Antibody substitutions against Mucorales replication factor A protein 3

The binder, an antibody Fv, covers a surface of Mucorales replication factor A protein 3 built mainly from strands, with loops and a short helix at its edges. All structures and effects on binding here are a model's predictions, and none is a measurement.

Target sequence: MDKPTPRINSSLREKYIGQTVRVIGKLVSLSGDTAVLESTDNGQILVHVNGESRWGTDYIEVIGQVEPDFTLKEFKTTNLGNDFS

Starting design: VH: EVQLQESGPSLVKPSQTLSLTCSVTGDSISRNGWSWIRKFPGNKLEYMGYIGIRGSTYYHPSLKSRISITRDTSKNQYYLQLNSVTTEDTATYYCARFDDLYWGQGTSVTVSS VL: DIVLTQSPATLSVTPGDSVSLSCRASQSIGSFLHWYQQKSHESPRLLIKYASQSISGIPSRFSGSGSGTDFTLSINSVETEDFGMYFCQQAFSSPNTFGGGTKLEIK

Predicted starting complex, target first:
């Protein structure tokens, strides 16, 4: 029943449509209710943010659902700091 | 209203460094990402790279060894530096906000001896 | 690299006609496709983002559709100010790439 939430990059989104995933990325843009992250494979992920998230560092982990249009509906964010390896 | 304006030389000799400035008014450059795009003769567009809201950069893989995008938030400007230019770098260069809603007018750069 | 193939290369129409411009991606890009207009001696102008999302200040006669690999920009009742170049761009994977453009010209 309780399966770990998979961590994916931008290229894997098609395989995970409808599923909750984890993505790590660099914050590129934040505007209103959307954010753009650069994934580890340099692809762009459009995130529909919730109103409670705080996007305070360069590196962010987002937990969210992959939509059919390859966007991510955010459930939770975690600030990973400005240095991440 | 947000406005962007490119400035820099219109003629650069081969092997030199091309340096362009984008001046932004009506927006703080620290609150957005910012891009450089160029248009070659023959209407071919190339996305050169961007500097993100937190200062991280992305560069086109073919340019990565010779391109730099930087910013100066106190002047509300960001910059393109392209080293070791050749005639293949002759193009119109555009600055744009990352969301593509605001573009500069473009500046024509010719690389010729 | 993801190749975007635009067709037709040139489209000649009379004002008042409705037209469709095609952009085909070499692999699936979801809805990560943007449309731009560029008139002679002007900078590009964003018309449609993410395949079908409208842009404030763009006339409603412009609309976008498609997902995956096949995308369409529709212009209902072309006006004289609409003539110029139209480009698609994918923002899905590195490097971001543009199509070769479609020239919309008066018949």
């Amino acid at each position: 029943m309780d399966k770990p939430t998979p961590r994916i990059n931008s290229s894997l989104r098609e395989k995970y449509i409808g599923q909750t995933v984890r993505v790590i990325g660099k914050l590129v843009s934040l505007s209103g209710d959307t954010a753009v992250l650069e994934s580890t494979d340099n692809g762009q992920i459009l995130v529909h943010v919730n109103g409670e998230s705080r996007w305070g560092t360069d590196y962010i982990e987002v937990i969210g659902q992959v939509e059919p249009d390859f966007t991510l509906k955010e459930f939770k964010t975690t600030n990973l700091g400005n240095d991440f390896s | 209203e947000v406005q962007l304006q490119e400035s820099g030389p219109s003629l650069v000799k081969p092997s030199q460094t091309l340096s362009l400035t984008c001046s932004v008014t009506g927006d703080s450059i620290s609150r957005n990402g910012w891009s450089w795009i160029r248009k070659f003769p023959g209407n071919k567009l190339e996305y050169m790279g961007y500097i993100g809201i937190r200062g991280s950069t992305y560069y086109h893989p073919s340019l990565k060894s010779r391109i730099s995008i930087t910013r100066d938030t106190s002047k509300n400007q960001y910059y393109l530096q392209l080293n070791s230019v050749t005639t293949e770098d002759t193009a119109t260069y555009y600055c744009a906000r990352f969301d593509d809603l605001y573009w500069g007018q473009g500046t024509s750069v010719t690389v010729s001896s | 690299d993801i190749v975007l193939t635009q067709s037709p290369a040139t489209l000649s129409v009379t004002p008042g006609d409705s037209v469709s411009l095609s952009c085909r991606a070499s692999q699936s890009i979801g809805s990560f496709l943007h449309w731009y207009q560029q008139k002679s001696h002007e900078s590009p102008r964003l018309l449609i983002k993410y395949a079908s999302q409208s842009i404030s200040g763009i006339p409603s006669r412009f609309s976008g559709s498609g997902s995956g690999t096949d995308f369409t920009l529709s212009i209902n009742s072309v006006e004289t100010e609409d003539f110029g170049m139209y480009f698609c761009q994918q923002a899905f994977s590195s490097p971001n790439t543009f199509g070769g453009g479609t020239k919309l010209e008066i018949k």

Binder residues carry the prefix VH or VL and are numbered sequentially along each chain; unprefixed residues belong to the target. Initially, VH lies over the strand at L27 and V28, while VL meets L46, F70 and their surroundings. Each candidate is made from, and compared with, the best design so far, called the working design.

1. The first candidate combines VH R54->Y, VH F98->Y and VL S94->G. The arginine hydrogen-bonds to the W55 backbone and touches D58, the phenylalanine covers V28, S29 and V36, and the serine meets N42. Is predicted binding improved? No, it regresses sharply, and the starting design stays. No reliable pose emerges; losing a positive charge beside D58 is one possible cause.

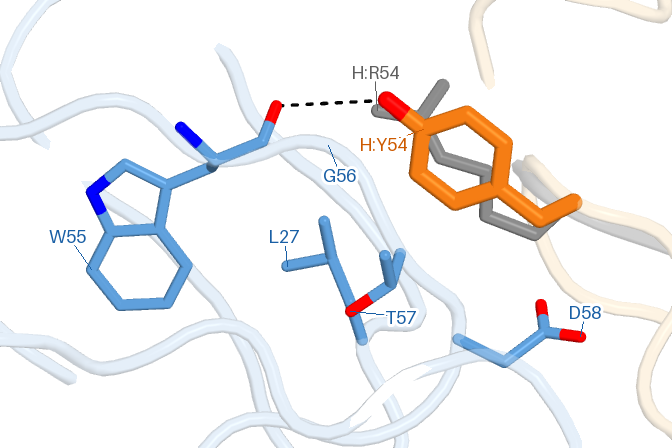
VH R54->Y near W55 and D58, with the old side chain gray, the new one orange and target residues blue. In every panel, a dashed line is a polar contact in that particular model; a bond that most other predictions lack is treated as absent in the text.

2. VL I29 grazes F70, and VL F32 rests against L46, F70 and T71. Does predicted binding survive VL I29->M and VL F32->I intact? No, it weakens. The methionine still only grazes F70, the new isoleucine hardly reaches D69 and F70, and VL F92 loses its backbone bond to Q44. This hydrophobic patch probably suits a broad ring.

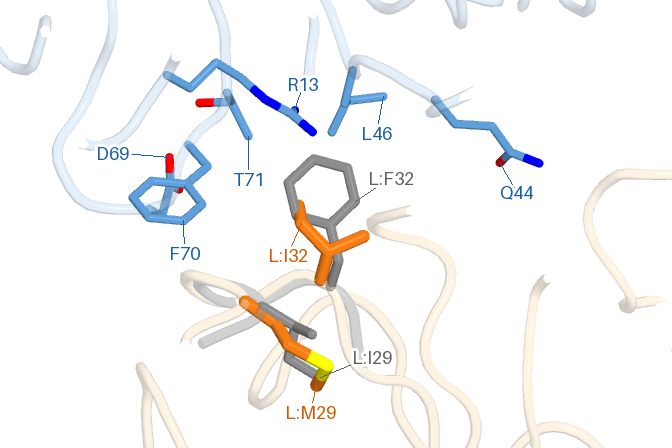
VL F32->I and VL I29->M near L46, D69, F70 and T71.

3. This candidate carries VH R54->H, beside W55 and D58; VH Y58->W, at the fringe of E38 and N42; and VL F92->Y, against R13, F70 and Q44. Are they worth keeping? Yes, predicted binding improves, and all three enter the working design. The histidine contacts L27 and G56 through D58, while the tryptophan stays peripheral. VL Y92 keeps the old contacts and adds a hydrogen bond from its backbone to R13. Either closer fit could explain the gain.

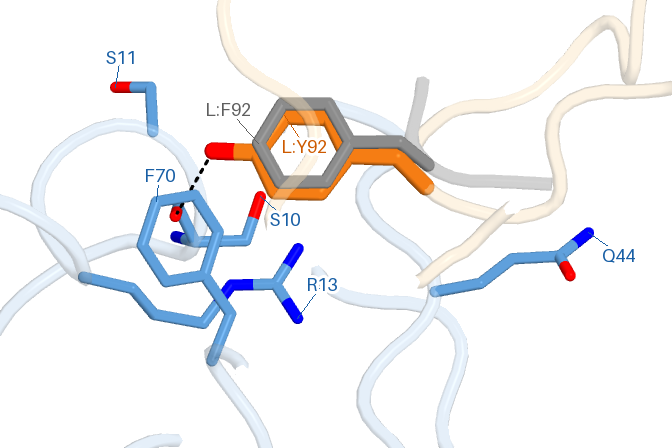
VL F92->Y near S10, R13, Q44 and F70.

4. VH S56 hydrogen-bonds to D58, and VL F32 covers L46, F70 and T71. With VH S56->T and VL F32->S, is modelled binding stronger or weaker? Much weaker, with no dependable pose. As in candidate 2, removing the ring may leave the hydrophobic patch poorly covered.

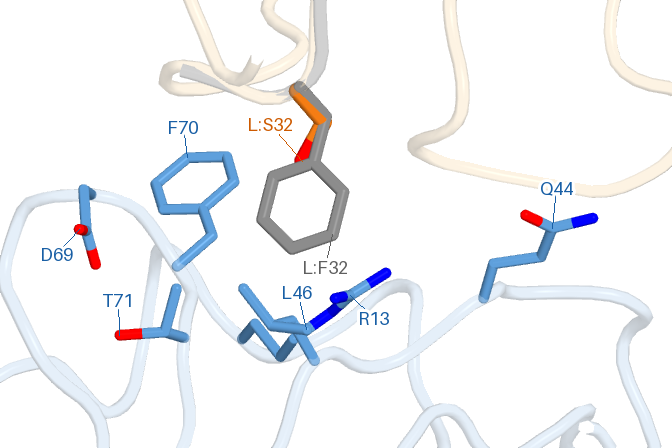
VL F32->S overlaid on the earlier pose, near L46, F70 and T71.

5. VH G52 skims L27 and V28, while VL Y92 lies against R13 and F70. Do VH G52->Q and VL Y92->D improve predicted binding? No, it falls steeply, and the model cannot place the binder with confidence. Aspartate might complement R13 but cannot replace a ring against F70, and glutamine may crowd the strand.

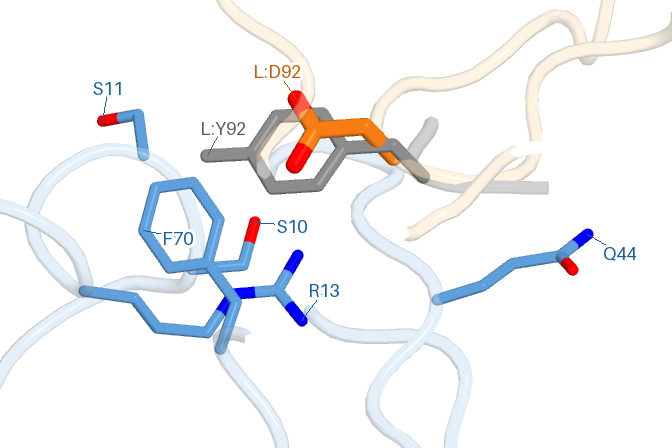
VL Y92->D overlaid on the earlier pose, near R13, Q44 and F70.

6. VH N32->I changes a residue just reaching V28, and VL Y92->R replaces the ring at R13 and F70. Does predicted binding hold up? No, it drops heavily, leaving no credible pose. With both charges now faring badly at VL 92, ring loss is a plausible shared cause, though neither is tested alone.

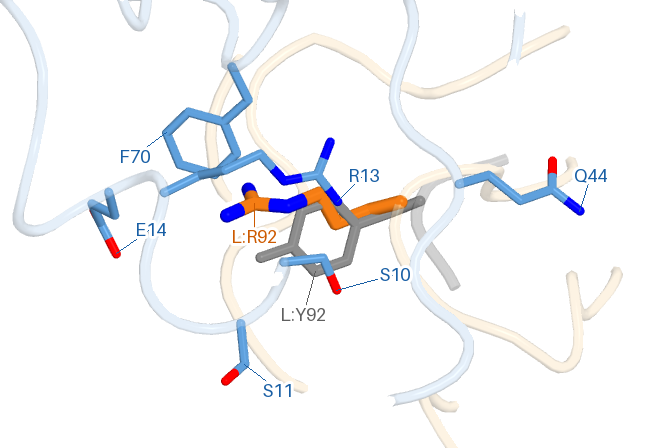
VL Y92->R overlaid on the earlier pose, near R13, E14 and F70.

7. VL S28 brushes E14 and F70, and VL A91 brushes Q44. Would VL S28->Y and VL A91->L be worth adopting? No, computed binding declines greatly and the pose becomes uncertain. Light contact need not mean there is room for a larger side chain.

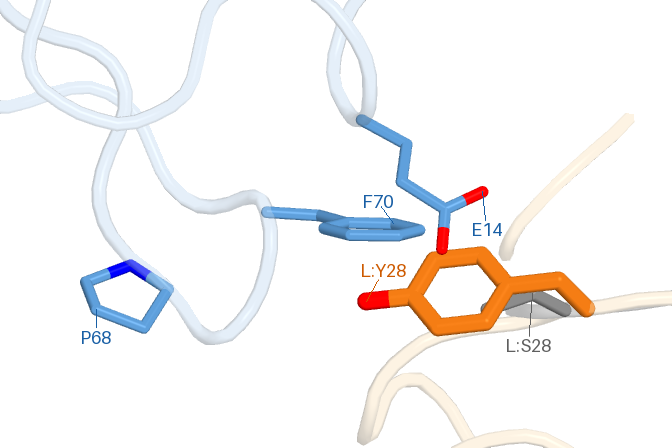
VL S28->Y overlaid on the earlier pose, near E14, P68 and F70.

8. VH H54 contacts L27 and G56 through D58, while VL G30 borders D69 and F70. Do VH H54->F and VL G30->K make predicted binding stronger or weaker? Far weaker, with no settled pose. Phenylalanine may suit acidic D58 poorly, or lysine may not fit where glycine sits.

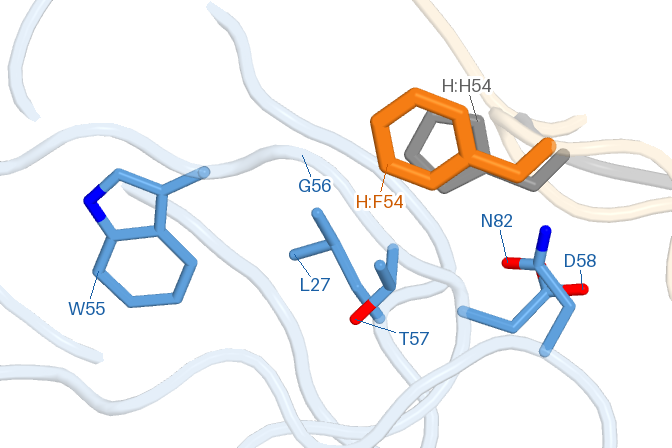
VH H54->F near L27, G56, T57 and D58.

9. VH G52 skims L27 and V28, and VL S93 hydrogen-bonds to the N42 backbone. Are VH G52->A and VL S93->N a predicted improvement? Yes, and both join the working design. The alanine presses against V28, while the asparagine gives up the bond and only brushes S10 and N42 through Q44. A methyl filling a small gap is a likely benefit, although neighboring VL S94 also now bonds to E38 and Q44.

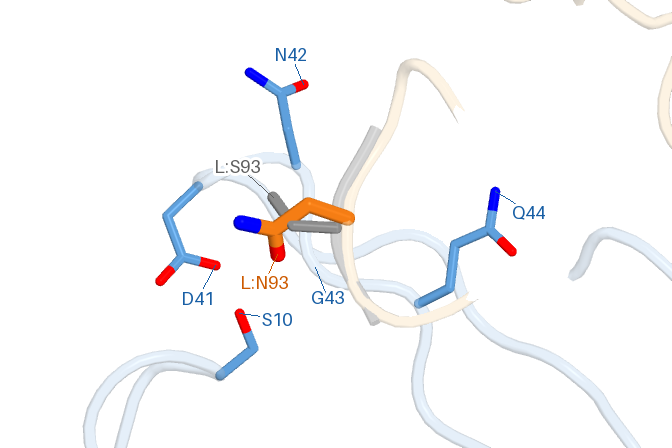
VL S93->N near S10, N42, G43 and Q44.

10. VH S56 touches K26, and VL S94 hydrogen-bonds to E38, Q44 and the N42 backbone. Does expected binding survive VH S56->Q and VL S94->H? No, it weakens greatly. The glutamine gains a bond to D58, but the new histidine keeps only the Q44 and N42 bonds, and VH H54 leaves G56. Serine's compact hydroxyl may serve E38 better.

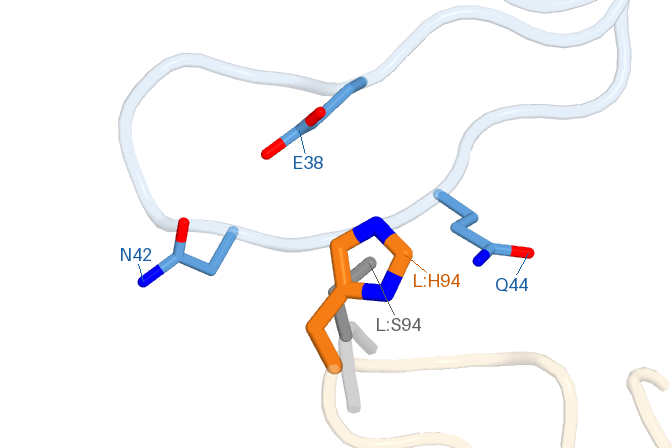
VL S94->H near E38, N42 and Q44.

11. VH N32 lightly touches V28 and L30, as VH G33 does V28 and S29. Are VH N32->I and VH G33->Q worth keeping? No, predicted binding is far poorer, and no trustworthy pose results. Glutamine may be too long for this spot, and isoleucine could disturb the loop.

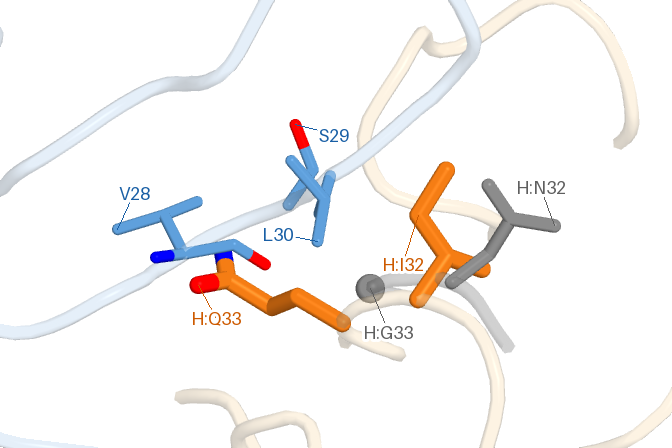
VH N32->I and VH G33->Q near V28, S29 and L30.

12. VH I53 covers L27, V28 and L30, with a backbone bond to V28; VL G30 borders D69 and F70. With VH I53->L and VL G30->S, is modelled binding stronger or weaker? Much weaker. The serine bonds to the D69 backbone and meets F70, and VH S56 gains a bond to D58. However, leucine keeps only L27 and the backbone bond, and VL Y92 loses its packing against R13. The lost packing apparently outweighs the added bonds.

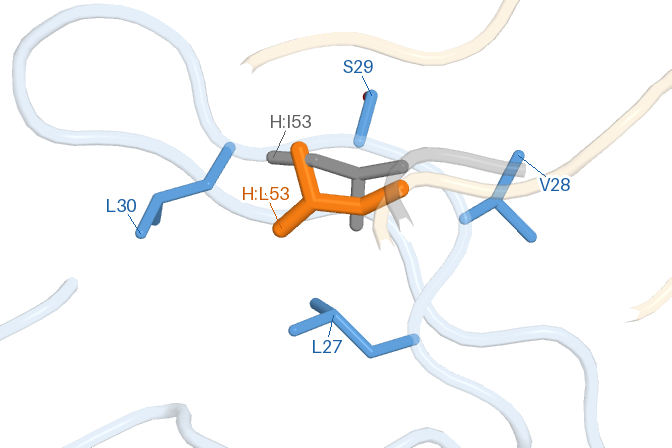
VH I53->L near L27, V28 and L30.

13. VL S31 shares a backbone hydrogen bond with D69, and VL Y50 leans on L46. Do VL S31->T and VL Y50->D improve predicted binding? No, it regresses badly, without a convincing pose. A charged aspartate is probably a poor partner for hydrophobic L46.

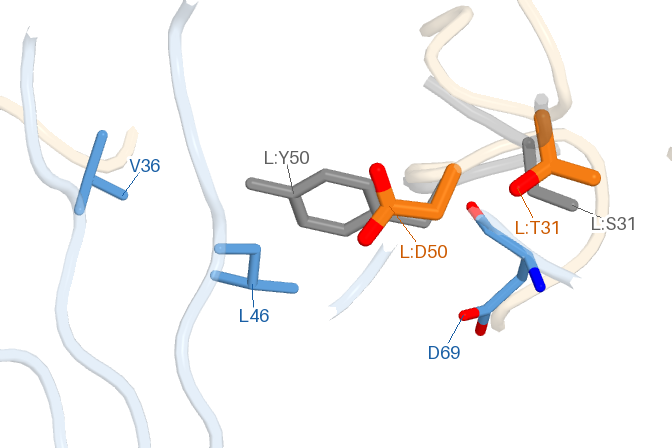
VL Y50->D and VL S31->T overlaid on the earlier pose, near V36, L46 and D69.

14. VH F98->W enlarges the ring over V28, S29 and V36, and VL S31->T returns beside D69. Does computed binding stay intact? No, it falls sharply and the placement is unreliable. Tryptophan may overfill the site, but the threonine, shared with candidate 13, could also be responsible.

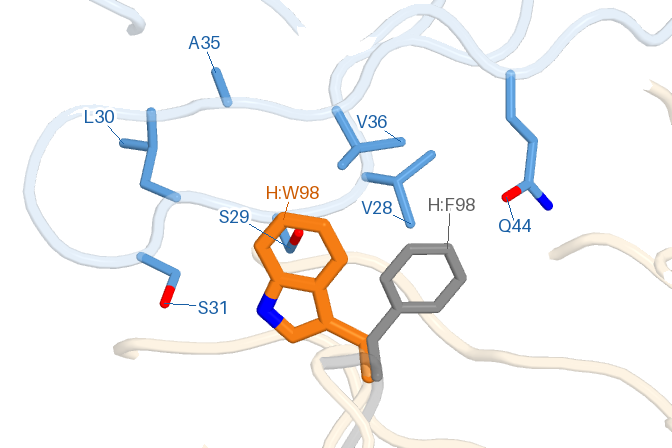
VH F98->W overlaid on the earlier pose, near V28, S29 and V36.

15. VH N32->I, at the edge of V28 and L30, now accompanies VH I53->K, which replaces the side chain covering L27, V28 and L30. Is the pair worth adopting? No, predicted binding declines steeply, with no clear pose. Lysine would bring charge onto hydrophobic residues, though VH N32->I has also fared badly in each of its pairings.

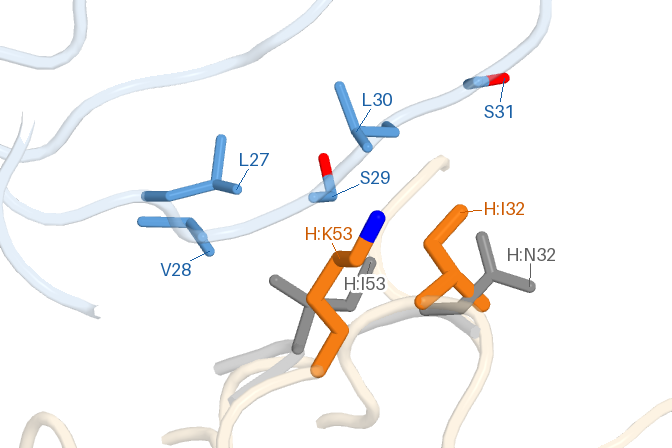
VH I53->K and VH N32->I overlaid on the earlier pose, near L27, V28 and L30.

16. VH G33 skims V28 and S29, while VH D100 makes no lasting target contact. With VH G33->A and VH D100->N, is predicted binding stronger or weaker? Stronger, so both enter the working design. The alanine nestles against V28, and the asparagine stays out of contact. VL S31 gains packing on D69, while VH contacts with G56 and S29 and a bond to K26 lapse. Another well-placed methyl may help, though removing a charge could matter too.

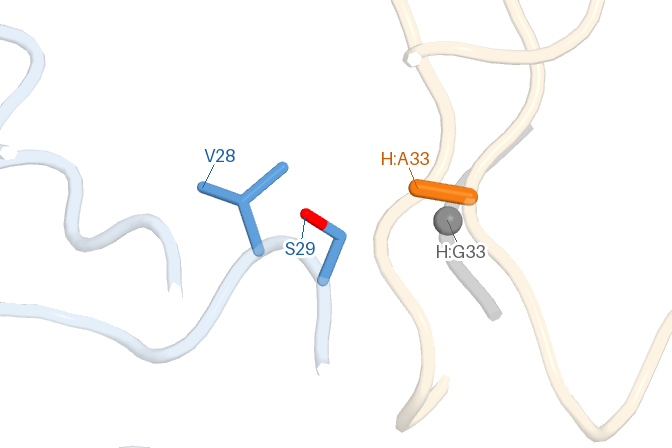
VH G33->A near V28 and S29.

17. VH A52 sits against V28, and VH H54 against D58. Do VH A52->W and VH H54->Y improve predicted binding? No, it worsens greatly, and no firm pose is found. Like glutamine earlier, tryptophan probably exceeds the space that alanine fills.

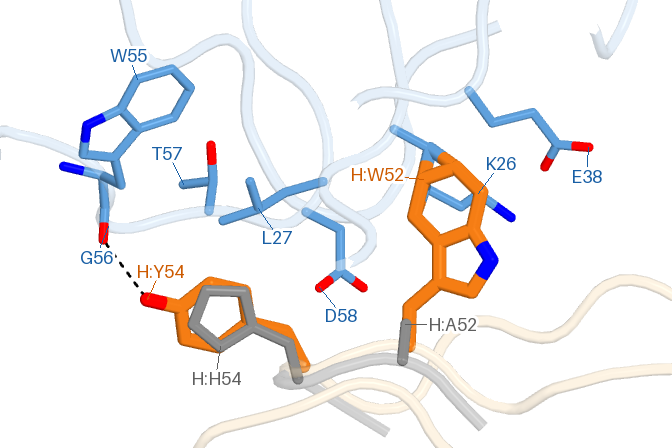
VH H54->Y and VH A52->W near K26, L27, E38 and D58.

Candidate 16 is the best overall, with a confidently modelled interface and far better predicted binding than the start. It carries VH G33->A, VH G52->A, VH R54->H, VH Y58->W, VH D100->N, VL F92->Y and VL S93->N.

Final design: VH: EVQLQESGPSLVKPSQTLSLTCSVTGDSISRNAWSWIRKFPGNKLEYMGYIAIHGSTWYHPSLKSRISITRDTSKNQYYLQLNSVTTEDTATYYCARFDNLYWGQGTSVTVSS VL: DIVLTQSPATLSVTPGDSVSLSCRASQSIGSFLHWYQQKSHESPRLLIKYASQSISGIPSRFSGSGSGTDFTLSINSVETEDFGMYFCQQAYNSPNTFGGGTKLEIK

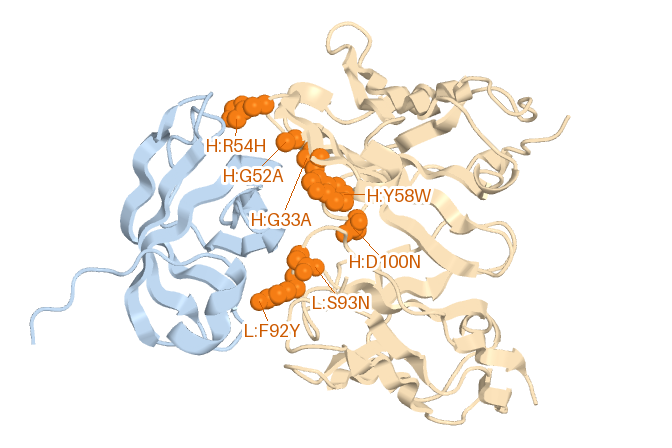
The final complex, with the target pale blue, the binder pale orange and side chains that differ from the start as orange spheres.

What does this target want? Substitutions always come in groups here, so individual preferences are inferences. Around V28, the predictions favor a snug hydrophobic fit: alanine at VH 33 and VH 52, isoleucine at VH 53 with its backbone bond, and the rings of VH Y50 and VH F98. Across L46, F70 and R13, they favor aromatics at VL F32, VL Y50 and VL Y92. At the polar margins, they favor histidine at VH 54 beside D58, and serines at VL 31 by D69 and at VL 94 by E38, N42 and Q44.

They disfavor bulk at VH 33 and VH 52, phenylalanine or tyrosine at VH 54, small or charged replacements for the VL rings, and new hydrogen bonds gained at the cost of hydrophobic packing.